Q: The target is putative gland protein G7E05 from Heterodera.

Target sequence: MYKFLFFPHFCILIKAISGLHCWNSNMILLSEMPEKGSVTVHQCPSGHQCVTANCWLGVGNYIVQKCVPDQPGARNYCKDFNNICQMGFFGMPIHCSSCKGDLCNEARN

Starting antibody Fv: VH: EVQLVQSGAEVKKPGASVKVSCEASGYTFADYFINWVRQATGQGPEWMGWMDFYLELEGYAQKFQGRVTLTGDTSISTAYMELSSLRSEDTAVYYCARTDYEDDKIILHLLGLWGRGTLVTVSS VL: DIVMTQSPSILSASVGDRVTITCRASQTNIKTLAWYQQKPAEAPKLLIYKASTLQSGVPSRFSGSGSGTEFTLTISSLQPDDFGIYYCQQFYGPTYNFGQGTKVEIK

Computed backbone of the complex, before any changes:
């Protein structure tokens, strides 16, 4: 997983490259799935998990992949996201889930 | 008293960036989305984007994708809009506007509370 | 993008007149529509949302109607305070689009 070389400030760099990594996408309105080039990798702060969410808006999807703070039960983030999707965007929730494995938050249908 | 207080007018040169602030008071900041809307003289309003500070969601108008960045600091109840690579056609009044509630539900389609606007002038 | 087209661009009217402003959408998939009034050097003020629901504090002489691609704002008896520019605004989640405006001025 890690491709970094060690530097004179070894402890700082090792700490910076260890930890949870999540896919990171910033909303795609014109595509059902994010294009490969529009998705990056984000190292999460301590106490975070990965999320993948998808809201169908009628002509495209609103897709979210990101680090989010740990919540008691990932349902809190997804419950609120699905409510915003239905009530705020007048859309249809397709999927929302959280996970704690590296890059576990692939976009879903 | 529920209000949005915006930062003062800015004069910028082409190629620069501007960051406009919008300080909320009288309500729980993170419970609402903040929208940014600009208006050039003699033209209709033009929506730029919105941000949610609870789930950290954001949406941008296609025209501004890549040039506008929306951020906020919940500890001081303040939203920010930064527009980069300024051009003369970016001269406009920039408003922040809050979504509203109806019966304890967030109504994203309703912009009921507006700041007074921030004039940004881009000139050589 | 959805284009919102207002007509007329300029409406000259007298106090007491019934005025009607039309807003037409380029697509049929609009989820909701709002109307705003703007006075010189002021931010837009919300009048109507969900096409026909009157915002709190807005006089009852204002009304909205329409669905699909065509919406109207009606002022039943124009008052001196009603002169200004009116904008329609659609919401097609998560985006907003405004019309170009209709200026209501003294005849």
């Amino acid at each position: 997983m890690y491709k970094f070389l060690f530097f004179p400030h070894f402890c700082i760099l090792i700490k910076a490259i260890s930890g949870l990594h999540c896919w990171n996408s910033n909303m795609i309105l014109l595509s059902e799935m994010p294009e490969k080039g529009s998705v990056t990798v984000h190292q999460c702060p301590s106490g975070h998990q990965c999320v993948t969410a998808n809201c169908w808006l009628g002509v495209g999807n609103y897709i979210v992949q990101k680090c989010v703070p740990d919540q008691p039960g990932a349902r809190n983030y997804c419950k609120d996201f699905n409510n915003i999707c239905q009530m705020g965007f007048f859309g249809m929730p397709i999927h929302c889930s959280s996970c704690k494995g590296d890059l576990c938050n692939e976009a879903r249908n | 008293e529920v209000q949005l207080v915006q930062s003062g007018a800015e004069v910028k040169k082409p190629g620069a960036s501007v960051k406009v602030s919008c300080e909320a008071s009288g309500y729980t900041f993170a419970d609402y989305f903040i929208n940014w809307v600009r208006q050039a003289t003699g033209q209709g309003p033009e929506w730029m984007g919105w941000m949610d500070f609870y789930l950290e969601l954001e949406g941008y108008a296609q025209k501004f994708q890549g040039r506008v960045t929306l951020t906020g600091d919940t500890s001081i109840s303040t939203a920010y809009m930064e527009l980069s690579s300024l051009r003369s056609e970016d001269t406009a009044v920039y408003y922040c506007a809050r979504t509203d509630y109806e019966d304890d539900k967030i109504i994203l389609h309703l912009l009921g509370l507006w700041g007074r606007g921030t004039l940004v002038t881009v000139s050589s | 993008d959805i284009v919102m087209t207002q007509s007329p661009s300029i409406l000259s009217a007298s106090v007491g007149d019934r005025v009607t402003i039309t807003c037409r959408a380029s697509q049929t998939n609009i989820k909701t529509l709002a109307w705003y009034q703007q006075k010189p050097a002021e931010a837009p003020k919300l009048l109507i949302y969900k096409a026909s629901t009157l915002q709190s504090g807005v006089p009852s002489r204002f009304s909205g109607s329409g669905s699909g691609t065509e919406f109207t704002l009606t002022i039943s008896s124009l008052q001196p305070d009603d002169f200004g520019i009116y904008y329609c605004q659609q919401f097609y989640g998560p985006t907003y689009n405004f019309g170009q405006g209709t200026k209501v001025e003294i005849k």

A: Every structure here, and every gain, loss or lack of change in binding, is computed rather than measured.

Q: Numbering sequentially along each chain, with H: for heavy, L: for light and target residues unprefixed, what do H:Phe33→Asn, H:Tyr54→Phe and H:Leu55→Val do together?

A: H:Phe33 rests on Ile84, H:Tyr54 hydrogen-bonds to Asp80, and H:Leu55 nestles against the helix bearing Tyr77, Asp80, Phe81 and Ile84. This candidate is predicted to bind far more weakly than the start, which remains the incumbent. No reliable pose emerges, and no single replacement can be blamed.

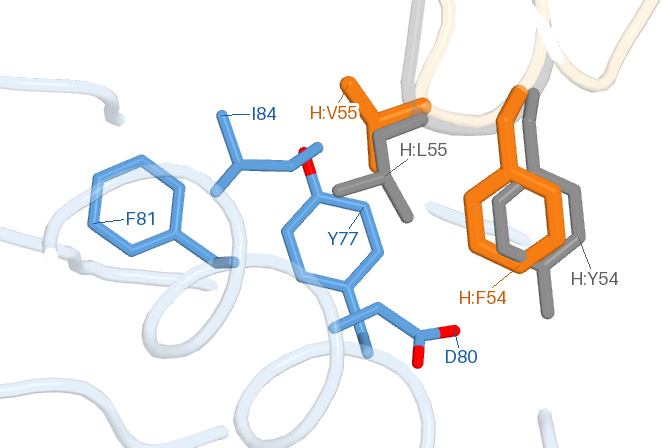
H:Leu55→Val and H:Tyr54→Phe overlaid on the earlier pose near Tyr77, Asp80, Phe81 and Ile84, with old side chains gray, new ones orange and target residues blue. The close-ups each come from a single predicted structure, whose polar contacts are dashed; the text follows the consensus of the predictions, so the two can differ.

Q: What about H:Leu55→Tyr with L:Thr95→His?

A: The leucine lies against that helix, while the threonine has no steady partner. The pair is predicted to bind much worse. Its placement is uncertain, though tyrosine may be too bulky for the leucine's space.

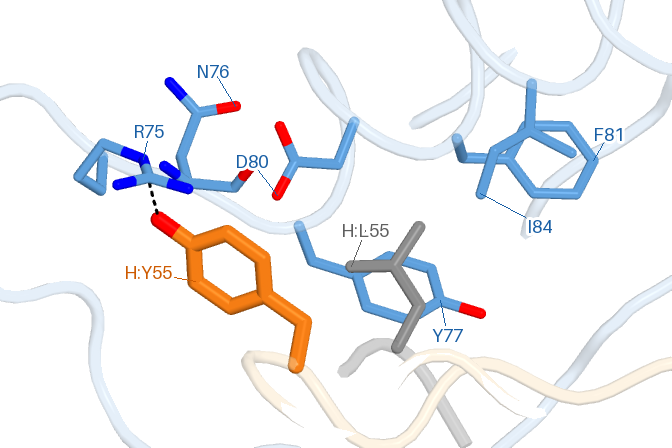
H:Leu55→Tyr beside Tyr77, Asp80, Phe81 and Ile84.

Q: And H:Phe33→Ile alone?

A: This CDR-H1 ring touches Ile84. With isoleucine, the antibody is predicted to bind far more weakly. There is no trustworthy pose, but hydrophobicity alone seems insufficient here.

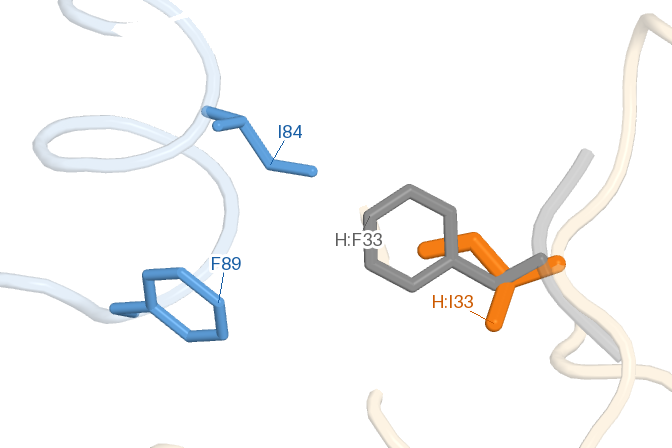
H:Phe33→Ile near Ile84 and Phe89.

Q: How does H:His109→Val fare?

A: The histidine, in CDR-H3, leans on Phe90 in a target loop. The candidate is predicted to bind worse. Valine's contacts are unresolved; it may lack the reach or flat face of a ring.

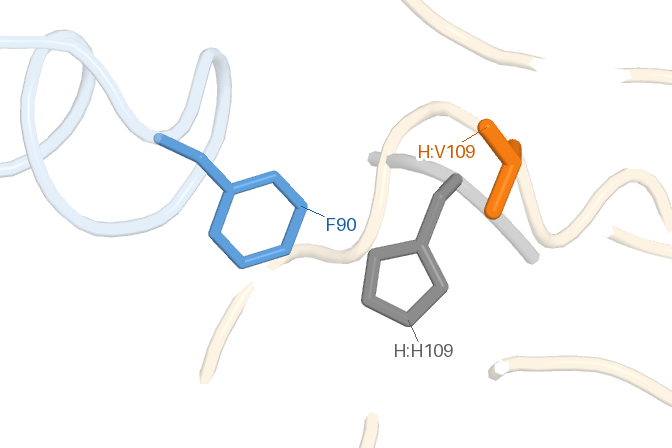
H:His109→Val next to Phe90.

Q: What happens with H:Trp50→Leu and H:Leu55→Tyr?

A: Both sit in CDR-H2, the tryptophan against Tyr62 and Phe89, the leucine against the helix. This combination is predicted to bind much worse, with no dependable pose. Lost aromatic packing may matter, but the tyrosine could also be responsible.

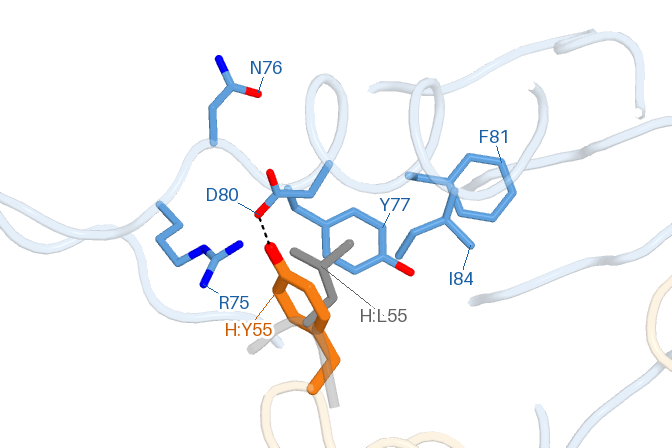
H:Leu55→Tyr with Tyr77, Asp80, Phe81 and Ile84.

Q: What of L:Lys31→Val with L:Tyr92→Lys?

A: L:Lys31 lies along Phe90 and hydrogen-bonds to the backbone of Phe89 and Phe90, while L:Tyr92 covers Val59. The candidate is predicted to bind more weakly. Its geometry is unclear, but valine's side chain cannot make those bonds, and lysine may suit nonpolar Val59 poorly.

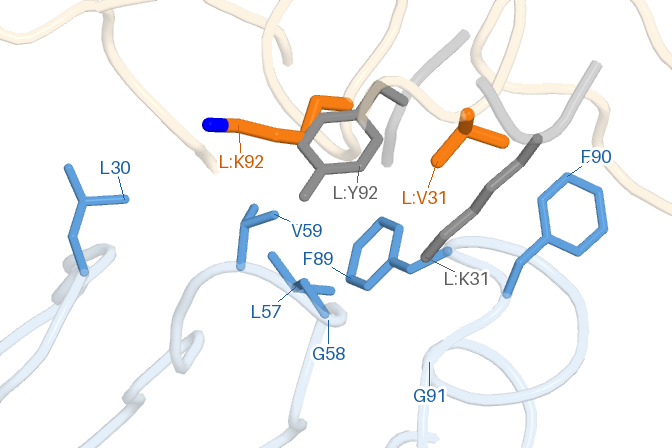
L:Lys31→Val and L:Tyr92→Lys near Val59, Phe89 and Phe90.

Q: And H:Leu55→Gly with H:Leu57→His?

A: Both leucines touch Phe81, and H:Leu57 also meets Val64 on a strand. This pair is predicted to bind worse than the start, still the incumbent. Without a settled pose, lost hydrophobic packing is only a plausible explanation.

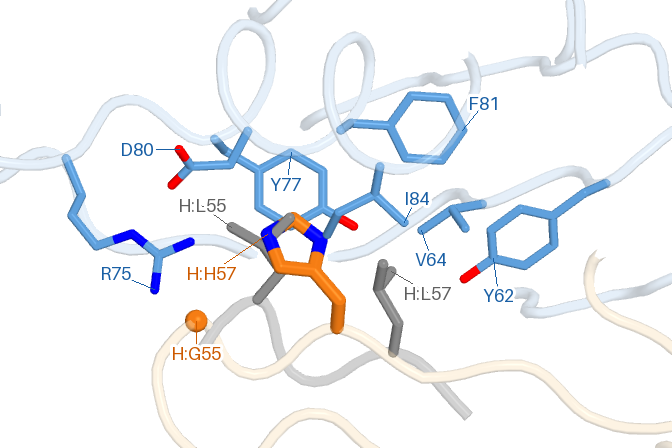
H:Leu55→Gly and H:Leu57→His near Val64, Tyr77 and Phe81.

Q: What comes of H:Tyr54→Lys, H:Leu55→Gln and L:Lys31→Trp?

A: The original residues contact Asp80, the surrounding helix and the Phe90 region, respectively. The trio is predicted to bind far more weakly. It cannot be placed reliably, so contacts do not reveal the cause.

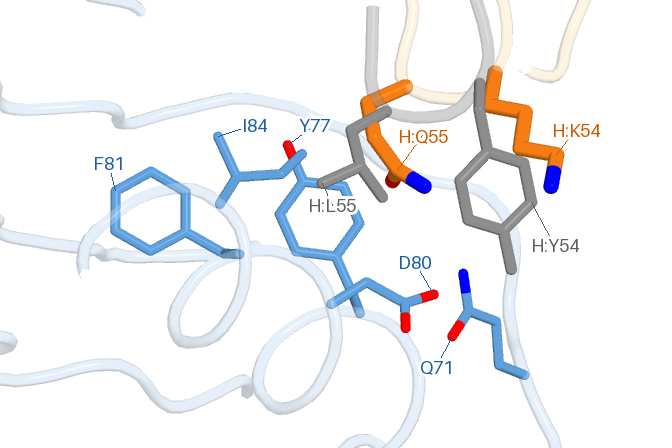
H:Leu55→Gln and H:Tyr54→Lys overlaid on the earlier pose near Tyr77, Asp80 and Phe81.

Q: What does L:Gly93→Ala do?

A: This CDR-L3 glycine only grazes the target's Leu57 and Phe89. The alanine version is predicted to bind better and becomes the incumbent. Alanine settles against both, suggesting that its methyl fills a small hydrophobic gap. Elsewhere, L:Thr32 gains Phe90, and H:Phe33 moves from Ile84 to Phe89.

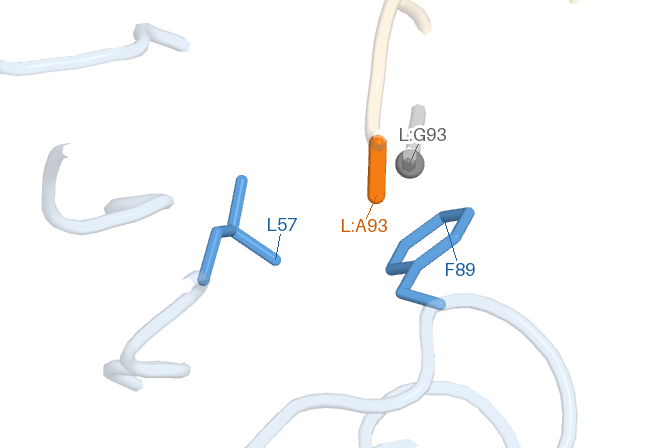
L:Gly93→Ala beside the target's Leu57 and Phe89.

Q: On that background, how about H:Phe33→Ile with H:Glu58→Tyr?

A: H:Phe33 now touches Phe89, while H:Glu58 contacts Asn26 and bonds through its backbone to Tyr62. The candidate is predicted to bind worse. Tyrosine adds a backbone hydrogen bond to Asn26, but isoleucine scarcely reaches Ile84, and contacts with Asp80 and Phe81 are lost nearby. Isoleucine is the likelier cause, given its effect alone.

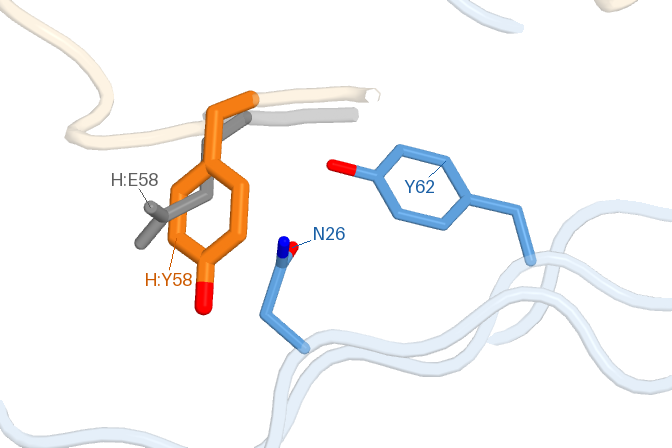
H:Glu58→Tyr near Asn26 and Tyr62.

Q: And H:Glu58→Asn with L:Pro94→Ala?

A: The glutamate meets Asn26 and Tyr62, and the proline meets the target's Ile28 and Leu57. Predicted to bind more tightly, this candidate takes over as incumbent. The pose shifts: alanine touches Leu57 and Phe89, asparagine keeps only the Tyr62 bond, and H:Phe33 returns to Ile84. Removing proline may let CDR-L3 settle differently, though this pair alone cannot assign credit.

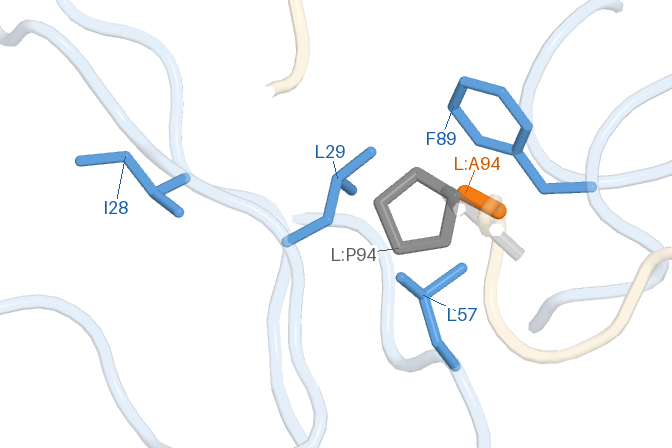
L:Pro94→Ala among the target's Ile28, Leu57 and Phe89.

Q: What follows from H:Tyr54→Leu and L:Ala93→Ser?

A: The tyrosine hydrogen-bonds to Asp80, and the alanine rests on the target's Leu57. The pair is predicted to bind more weakly. Leucine contacts Arg75 instead, while serine keeps Leu57 and bonds to its backbone. A hydroxyl may be costly to bury there, but either replacement could be responsible.

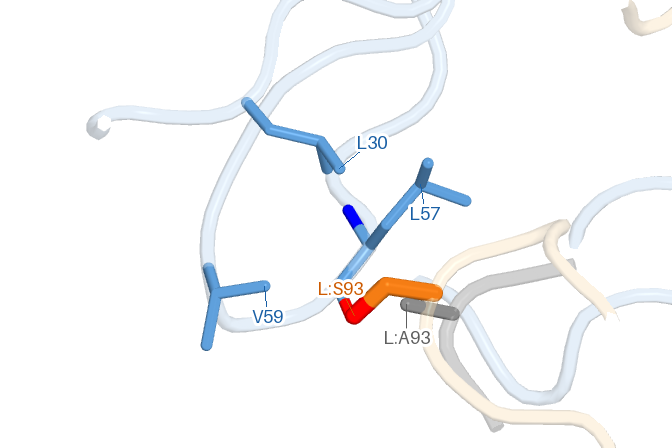
L:Ala93→Ser near the target's Leu30, Leu57 and Val59.

Q: How about H:Leu57→Glu by itself?

A: This leucine sits against Val64 and Phe81. With glutamate, the antibody is predicted to bind much worse. Hydrogen bonds form to Tyr62 and Tyr77, but Phe81 packing disappears and H:Leu55 loses its bond to Tyr77. The new bonds probably cannot repay burying a charge in a hydrophobic patch.

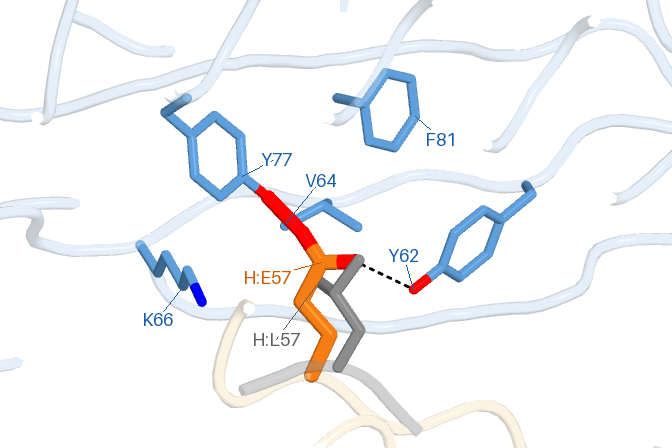
H:Leu57→Glu among Tyr62, Val64, Tyr77 and Phe81.

Q: What if H:Asn58→Glu restores the original residue?

A: Asparagine makes just a backbone bond to Tyr62. The candidate is predicted to bind about equally well, so the incumbent stays. Glutamate adds packing and a backbone bond at Asn26 to no evident benefit. This points to L:Pro94→Ala as the source of the earlier paired gain.

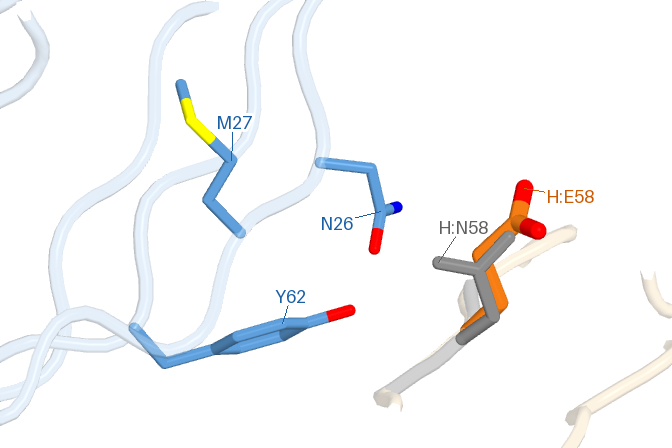
H:Asn58→Glu beside Asn26, Met27 and Tyr62.

Q: What do H:Asp52→Tyr, H:Glu56→Gly and L:Thr95→Leu do?

A: The aspartate merely brushes Ile84, the glutamate makes a salt bridge and backbone bond with Lys66, and the threonine has no lasting contact. The trio is predicted to bind better and is carried forward. Tyrosine takes over Ile84 from H:Leu55, glycine retains the backbone bond, and the new leucine skims Ile28 and Leu30. Added hydrophobic contact may outweigh the lost salt bridge, though no replacement is isolated.

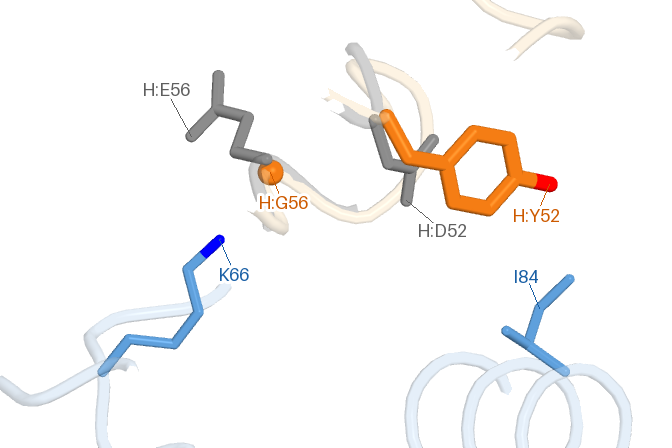
H:Glu56→Gly and H:Asp52→Tyr with Lys66 and Ile84.

Q: And H:Tyr54→Lys with H:Asn58→Tyr?

A: The old residues hydrogen-bond to Asp80 and Tyr62, respectively. This candidate is predicted to bind more tightly and becomes the incumbent. Lysine hardly reaches Asp80, while tyrosine keeps the Tyr62 bond and adds packing and a backbone bond at Asn26. L:Ala93 also gains Leu30. Glutamate makes similar Asn26 contacts without benefit, so those alone do not explain the gain.

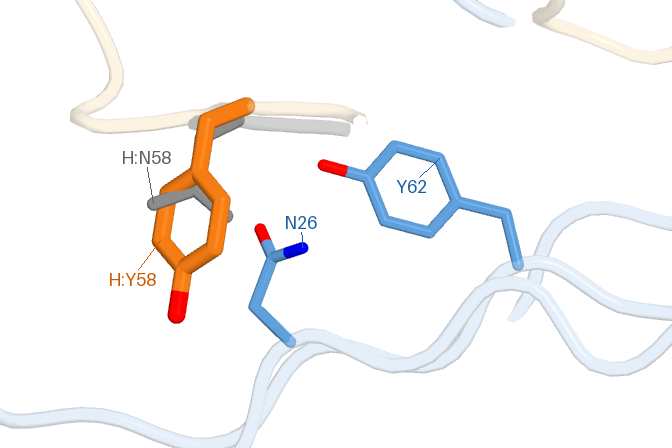
H:Asn58→Tyr beside Asn26 and Tyr62.

Q: What about H:Leu55→Tyr, H:Ile106→Leu and L:Ala94→Asp?

A: H:Leu55 contacts Tyr77, Asp80 and Phe81, H:Ile106 meets Phe90, and L:Ala94 sits among the target's Ile28, Leu57 and Phe89. The combination is predicted to bind far more weakly. No convincing pose results; crowding at the helix and a charge among nonpolar residues are both plausible causes.

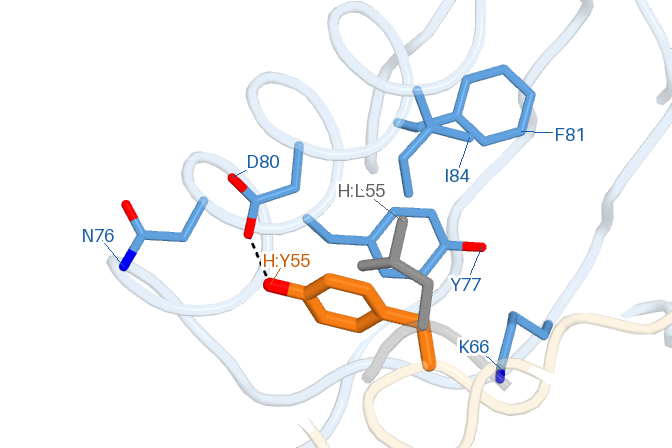
H:Leu55→Tyr near Lys66, Tyr77, Asp80 and Phe81.

Q: How do H:Trp50→Tyr, H:Leu55→His and H:Tyr58→Thr fare?

A: The tryptophan spans Tyr62 and Phe89, the leucine meets the helix, and the tyrosine lies against Asn26. This candidate is predicted to bind worse. The new tyrosine only brushes Ile28, Tyr62 and Phe89, histidine bonds to Asp80 but loses Phe81, and threonine trades Asn26 packing for a hydrogen bond. Together, the polar gains seem not to cover the lost packing.

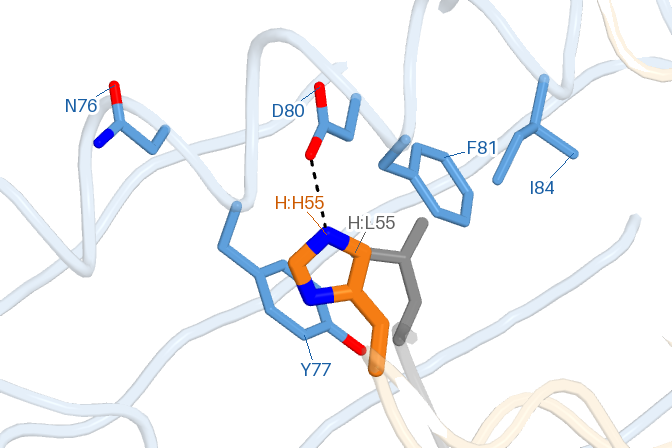
H:Leu55→His beside Tyr77, Asp80 and Phe81.

Q: Which design comes out best overall?

A: The incumbent, carrying H:Asp52→Tyr, H:Tyr54→Lys, H:Glu56→Gly, H:Glu58→Tyr, L:Gly93→Ala, L:Pro94→Ala and L:Thr95→Leu. It is predicted to bind far better than the start, with a confidently modelled interface.

Its sequence: VH: EVQLVQSGAEVKKPGASVKVSCEASGYTFADYFINWVRQATGQGPEWMGWMYFKLGLYGYAQKFQGRVTLTGDTSISTAYMELSSLRSEDTAVYYCARTDYEDDKIILHLLGLWGRGTLVTVSS VL: DIVMTQSPSILSASVGDRVTITCRASQTNIKTLAWYQQKPAEAPKLLIYKASTLQSGVPSRFSGSGSGTEFTLTISSLQPDDFGIYYCQQFYAALYNFGQGTKVEIK

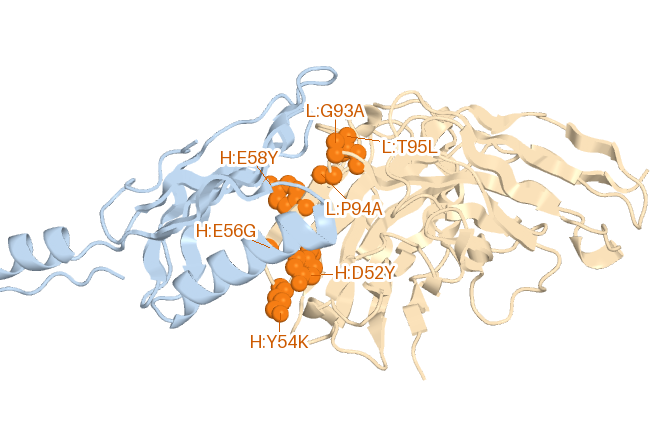
The whole final complex, with the target pale blue, the binder pale orange and side chains that differ from the start as orange spheres.

Q: What does this target want from a binder?

A: The predictions favor closely fitted hydrophobic packing. In the heavy chain, that means H:Leu55 and H:Leu57 against Phe81, the rings of H:Phe33 and H:Trp50 against Phe89, and possibly H:Tyr52 on Ile84 and H:Tyr58 on Asn26. CDR-H2 backbone bonds to Asn26, Tyr62, Lys66 and Tyr77 accompany this packing, and H:His109 near Gly88 is preferred over valine.

In the light chain, they favor small nonpolar residues, L:Ala93 and L:Ala94, on the patch formed by the target's Ile28, Leu30, Leu57 and Phe89. Around them, L:Leu95 meets Leu30, L:Tyr92 covers Val59 and L:Lys31 lies along Phe90.

The Lys66 salt bridge and Asp80 hydrogen bond appear dispensable. The predictions argue against negative charge in the hydrophobic patches, giving up the rings around Phe89, and trading snug packing for extra hydrogen bonds. They also discourage replacing H:Leu55, although that evidence comes only from combined replacements.